# Side-chain edits in a minibinder against serine acetyltransferase

The target was serine acetyltransferase from Pseudomonadota, an enzyme of cysteine biosynthesis. Its site was a mostly helical surface of aliphatic and aromatic side chains interspersed with arginines.

Target sequence: MSFIALRRGVWRYNMPRILHITRTLLIGRASARISLLVTLMQEARRRRYSLLARWCASRLERYGNYISPHAKIGRRLKLPHPTSIVIGEGVIIGDDVTIYQNVTLGGRVLGDWKKGNYPEIAENTVIFAGAVIVGKVRIGRNCVVGANSVVTANIPDNATAVGAPARIIKIKAEAQKET

Starting minibinder, 94 residues: GLDDAVREFLDDLEDIADPVEGAFLVLYFVRDLALREAEDDDELREEIRERFREFLPEYARYVAALADEELRRRWERRARRDPGAAFLYRLFFE

Structure prediction before any mutation:
């Protein structure tokens, strides 16, 4: 949310956003509500408004999504089918990431949240349905994680990884194009 | 008055899943962010509070127009037990 015009026009810049947020929360499509709830939760967390952040997390749980208010999620997270998604407390997600249904991002062993052993997902990565990404792993930018994959090791930028355990099956040449 | 009634309502939140409670929680969050951005500018802070108070009845009517019958009945029941909810219910539905 931006308050750049805090002088005479303060209310005019905020009123349309408040009305849009309210309409989405009350009568919006579930996918739109869930995306908004994630955004609101992250904004509230960054500004230390814990009640709103917890409210957002509680609402997400009603849709079957357990997304920790302490996860650090970038902008424009895409959830095409937002159900049965688990995002643990210390997970870091970059901008423009897409996460399909039944994906788990979390610690590998009990107590990993205290040790900083959480997945980090870099920007523009797509995580397909049923993937499990656990432990201290980094998934690079522009990656594709295949459906029902189990990822416990780092995936370099521009890679496609599939399987349980996941294996890299290709790396896109677009970022490493030969002259 | 009106600010006090809404604040009392938000302080008594026990059903965090309620979308109407969420709507008002968001409204107050936005007001508080605006007050933070105004810092020590007392004139701007008072303008923000004034605009929020002026907007609140319009906002309540907007929420009521979006509410379905189940939501209306839930709020009616709550209004019988909760002074803040009773005040807001009158703004929404009467």

All structures and effects on binding were computed, and none was tested experimentally. Each mutant was made by editing the template, meaning the best binder found up to that point.

## Helix 1 and the target's Arg47–Trp55 stretch

The first mutant combined p.Leu25Trp and p.Glu37Lys. Binder Leu25 had rested against target Leu51, Leu52 and Trp55, while Glu37 had no stable partner. Predicted affinity fell, and the mutant could not be placed reliably on the target. Tryptophan may have crowded the leucine's niche, although the charge reversal could also have contributed.

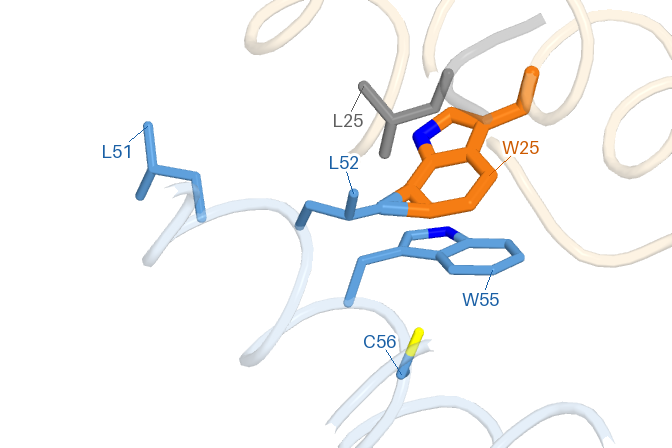
The p.Leu25Trp edit, with the old side chain in gray, the new one in orange, and target Leu51, Leu52, Trp55 and Cys56 in blue. Only one of the repeated predictions is pictured each time, with dashes for its possible hydrogen bonds; the discussion ignores those that don't recur across predictions.

The edits p.Leu33Ile and p.Glu37Leu replaced a leucine that touched target Phe3 and Arg47, along with the same unpartnered glutamate. This mutant scored below the template in the prediction. Its binding mode was uncertain, leaving no contacts to explain the loss.

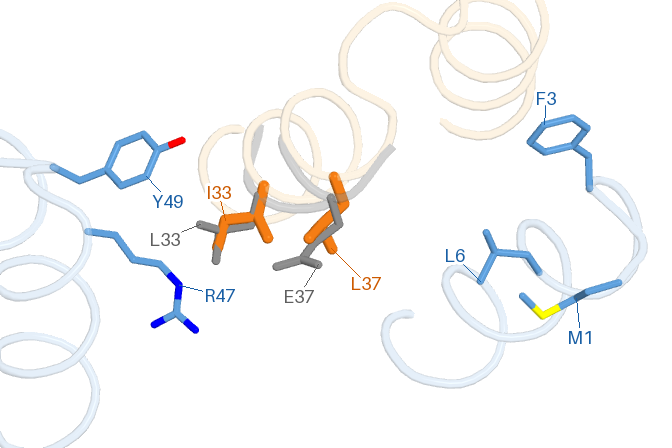
The p.Leu33Ile and p.Glu37Leu edits with target Phe3, Leu6, Arg47 and Tyr49.

## Helix 2 and the target's Trp11 loop

In binder helix 2, p.Arg51Glu was paired with p.Phe52Tyr. Arg51 had lain against target Trp11, which Phe52 only grazed. Predicted affinity rose, and both edits entered the template. Both new side chains contacted Trp11, as did binder Leu27, while binder Val26 and Phe29 reached target Phe3. Fuller enclosure of the indole plausibly helped, but neither edit was tested alone.

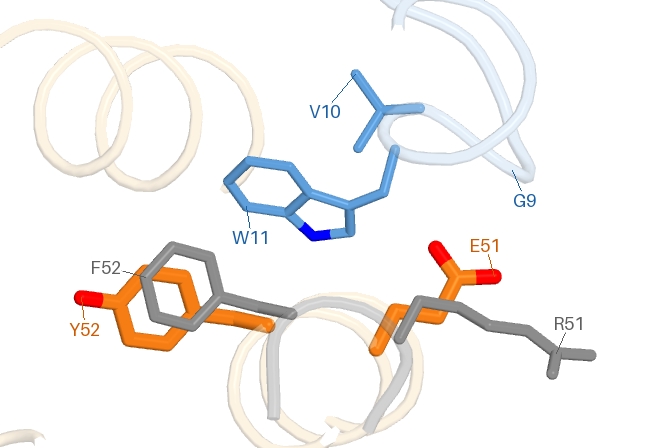
The p.Arg51Glu and p.Phe52Tyr edits beside target Gly9, Val10 and Trp11.

## The flanks of the helix 1 contact

Another mutant carried p.Ala17Tyr and p.Arg36Leu. Binder Ala17 had touched target Trp55, Ser58 and Arg59, and binder Arg36 had hydrogen-bonded to the backbone of target Arg47. The pair was predicted to bind more weakly. Tyr17 kept a backbone hydrogen bond to Arg59 and reached target Arg62 but left Trp55, while Leu36, unable to donate a side-chain hydrogen bond, lost contact. Either change could have been responsible.

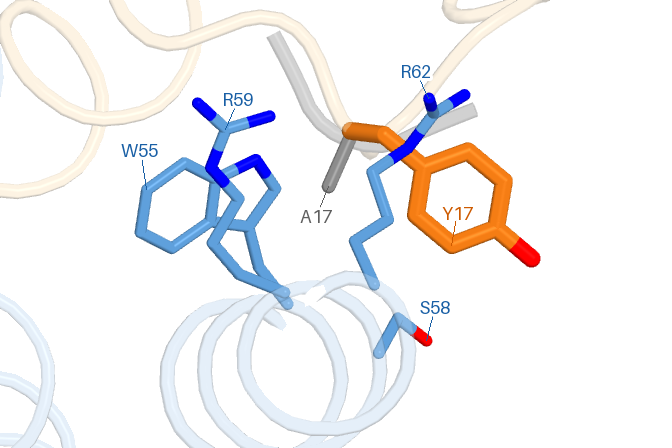
The p.Ala17Tyr edit with target Trp55, Ser58, Arg59 and Arg62.

With p.Glu14Pro and p.Ile16Leu, the residues replaced were a glutamate without lasting contacts and an isoleucine that brushed target Arg62. Predicted affinity was essentially unchanged, and the template was retained. Pro14 found no partner and Leu16 only skimmed target Trp55, suggesting that both positions were peripheral.

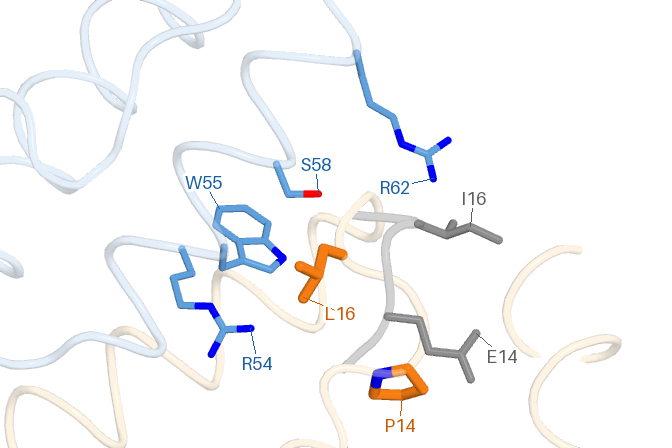
The p.Ile16Leu and p.Glu14Pro edits with target Arg54, Trp55, Ser58 and Arg62.

## The central face of helix 1

The single edit p.Leu25Tyr changed the binder leucine lying against target Leu51, Leu52 and Trp55. It came out behind in the prediction. Tyrosine kept those neighbors, but binder Leu13 lost target Leu51, and binder Val26 and Val30 lost target Phe3. A bulky ring here may have displaced the helix, which would also fit the tryptophan mutant.

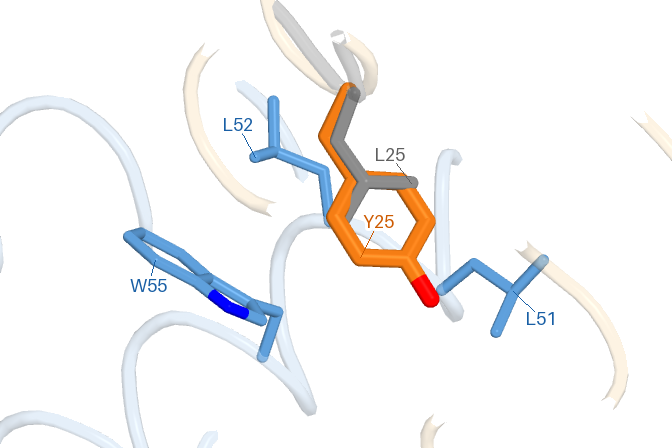
The p.Leu25Tyr edit among target Leu51, Leu52 and Trp55.

Binder Arg31, which leaned on target Trp11, was altered by p.Arg31Tyr. Predicted affinity fell sharply, and no dependable complex emerged. The flexible arginine may have fitted against the indole, perhaps through a cation–π interaction, in a way tyrosine could not.

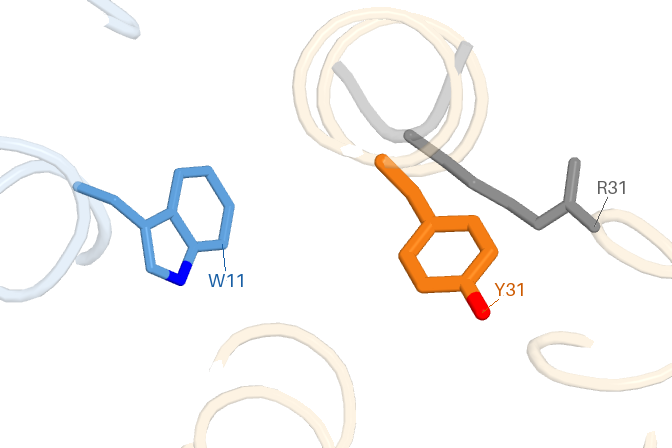
The p.Arg31Tyr edit beside target Trp11.

The edit p.Val26Ser replaced a valine in contact with target Phe3 and Ile21. The mutant was predicted to bind far more weakly, and its position on the target was unresolved. A small hydroxyl side chain probably gave up hydrophobic packing while being costly to bury.

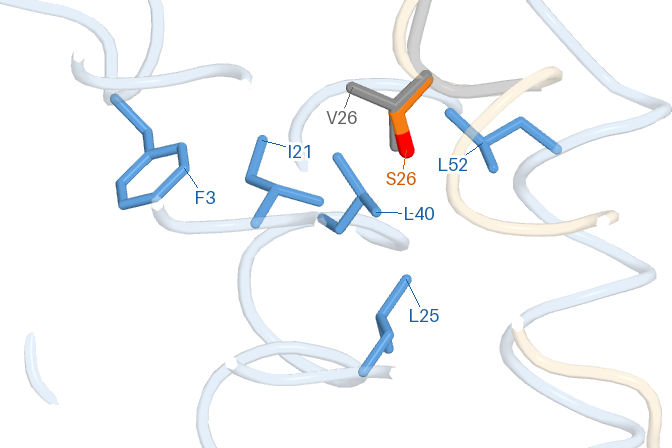
The p.Val26Ser edit with target Phe3, Ile21, Leu25, Leu40 and Leu52.

Before p.Phe29Leu, the binder's ring spanned target Phe3, Ala44, Arg47, Tyr49 and Leu52. Predicted affinity was lower with leucine. Of those partners only Tyr49 and Leu52 remained, and binder Val26 and Val30 also parted from Phe3. The pocket apparently needed the reach of the aromatic ring.

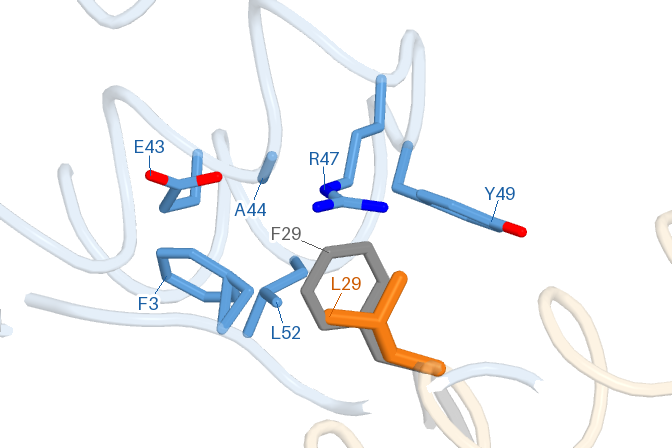
The p.Phe29Leu edit among target Phe3, Ala44, Arg47, Tyr49 and Leu52.

The edits p.Val26Ile and p.Asp32Val were made together, where valine had met target Phe3 and Ile21 and aspartate had met target Tyr49. This mutant came out far behind in the prediction and had no trustworthy placement. Position 26 may have lacked room for another carbon, or Tyr49 may have preferred a polar neighbor.

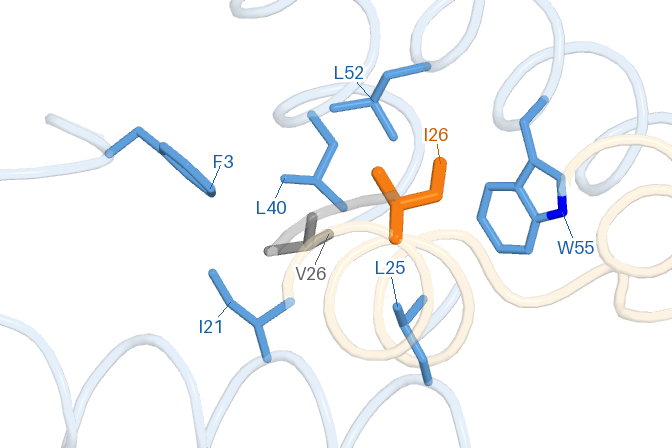
The p.Val26Ile edit, laid onto the earlier design's pose, with target Phe3, Ile21, Leu25, Leu40, Leu52 and Trp55.

Next, p.Ala34Leu enlarged an alanine that touched target Val10. Predicted affinity fell, so the template again stood. The complex could not be modeled with confidence, but a branched hydrophobic group may have suited this spot poorly.

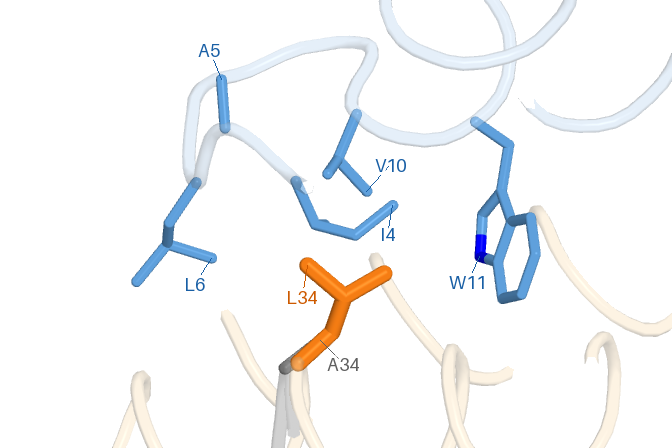
The p.Ala34Leu edit with target Leu6, Val10 and Trp11.

## Helix 1 near target Arg59

The edit p.Asp18Arg reversed the charge of a residue that had formed a backbone hydrogen bond with target Trp55. The mutant was predicted to bind more tightly and became the template. Arg18 lay along target Arg59 and binder Ile16 gained target Leu26, although binder Ala17 lost its hydrogen bond to Arg59. Packing by the long side chain may have helped, but with like charges adjacent, the contacts did not clearly explain the gain.

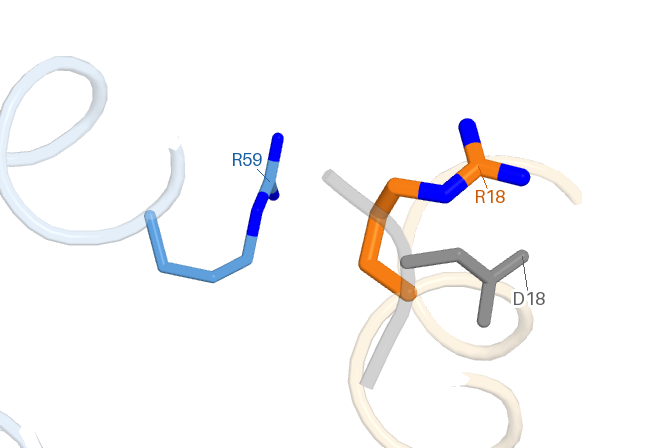
The p.Asp18Arg edit beside target Arg59.

At the neighboring position, p.Pro19Asp removed a proline resting on target Leu25 and Leu26. Predicted affinity was higher, and the edit was carried forward. Asp19 kept Leu26 and formed a salt bridge with target Arg59, while binder Asp15 gained bridges to target Arg59 and Arg62. Charge complementarity with this basic patch was the likely benefit.

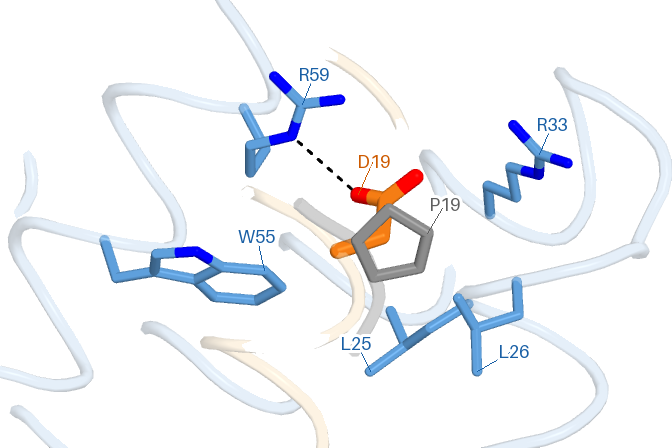
The p.Pro19Asp edit with target Leu25, Leu26, Arg33, Trp55 and Arg59.

## The rim of the helix 1 contact

One mutant joined p.Ile16Val with p.Arg36Lys. Binder Ile16 had only grazed target Leu26, whereas Arg36 had touched target Tyr49 and hydrogen-bonded to the backbone of target Arg47. The prediction was about level with the template, which was kept. Val16 still grazed Leu26, and Lys36 scarcely reached Arg47. New contacts from binder Val30, Arg31 and Ile48 to target Trp11 may have offset the lost bond.

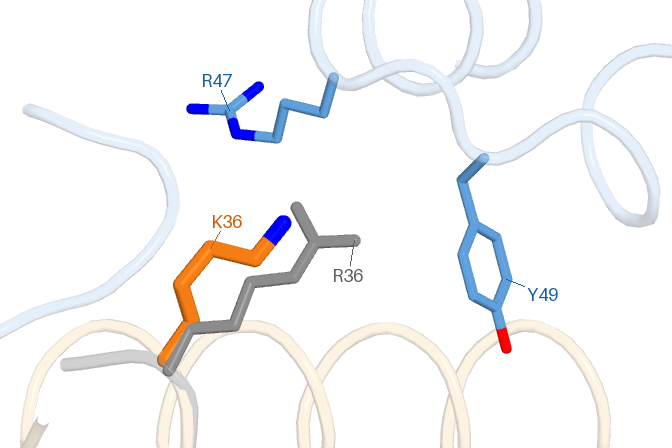
The p.Arg36Lys edit with target Arg47 and Tyr49.

The edit p.Ile16Val was then combined with p.Ala34Glu, at residues in marginal contact with target Leu26 and Leu6, respectively. This mutant came out ahead in the prediction and became the template. Glu34 hydrogen-bonded to target Asn14, and binder Val30 and Leu27 gained contact with target Asn14 and Ile18, respectively; Val16 stayed marginal. A polar partner for Asn14 could explain the contrast with leucine at position 34, although the glutamate was never tested alone.

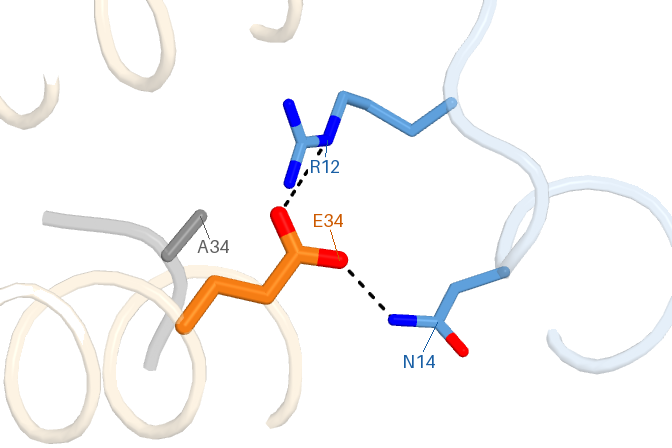
The p.Ala34Glu edit with target Arg12 and Asn14.

## Helix 2 and the target's Ile18–Thr22 stretch

The edits p.Tyr59Met and p.Tyr62Gln replaced rings that together covered target Ile18, Leu19 and Thr22. Binder Tyr59 had hydrogen-bonded to Thr22, and Tyr62 to the Leu19 backbone. Predicted affinity barely moved, and neither edit was adopted. Both bonds disappeared, but Met59 still touched Ile18 and Thr22, and Gln62 touched Leu19. Covering this surface may have mattered more than hydrogen bonding to it.

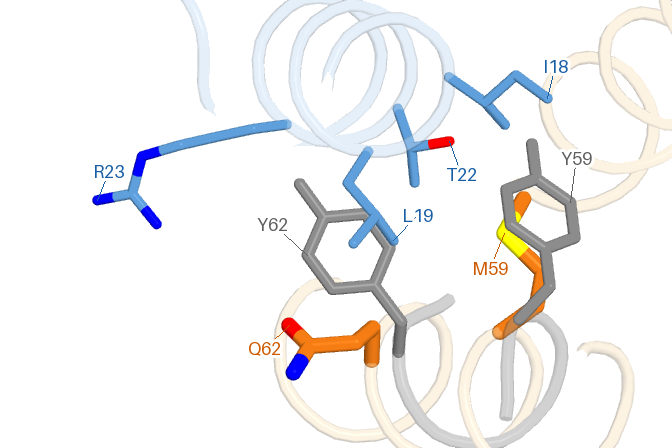
The p.Tyr59Met and p.Tyr62Gln edits with target Ile18, Leu19, Thr22 and Arg23.

## The whole interface

The best design carried p.Ile16Val, p.Asp18Arg, p.Pro19Asp, p.Ala34Glu, p.Arg51Glu and p.Phe52Tyr. Its predicted affinity was far higher than that of the starting binder, and its interface was modeled with confidence.

Final sequence: GLDDAVREFLDDLEDVARDVEGAFLVLYFVRDLELREAEDDDELREEIREEYREFLPEYARYVAALADEELRRRWERRARRDPGAAFLYRLFFE

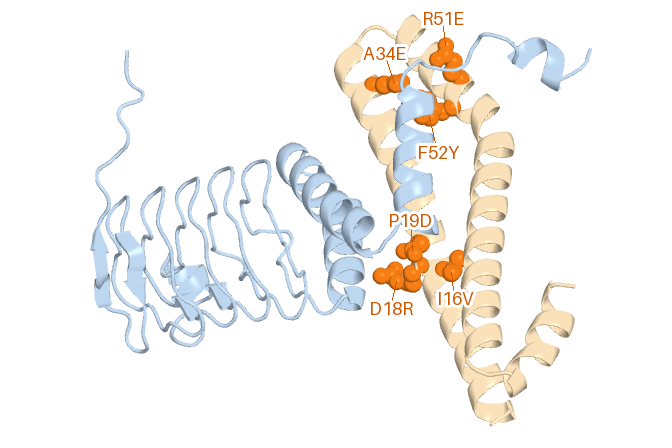
The final complex, with the target in pale blue, the binder in pale orange, and side chains that differ from the start as orange spheres.

The predictions favored a closely fitted hydrophobic face on binder helix 1: leucine at 25, valine at 26 and phenylalanine at 29. Near target Trp11 they favored keeping binder Arg31 and introducing Glu51 with Tyr52. Binder positions 59 and 62 covered target Ile18, Leu19 and Thr22 about equally well as tyrosines or as a methionine–glutamine pair.

Around this core, the preferred binder residues were charged: Asp19 facing target Arg33 and Arg59, Arg18 beside it despite the nearby positive charge, and Glu34, introduced with Val16, facing target Asn14. The predictions argued against aromatic bulk at binder position 25, serine at 26, a shorter aliphatic group at 29, tyrosine at 31 and leucine at 34, and strongly against combining isoleucine at 26 with valine at 32.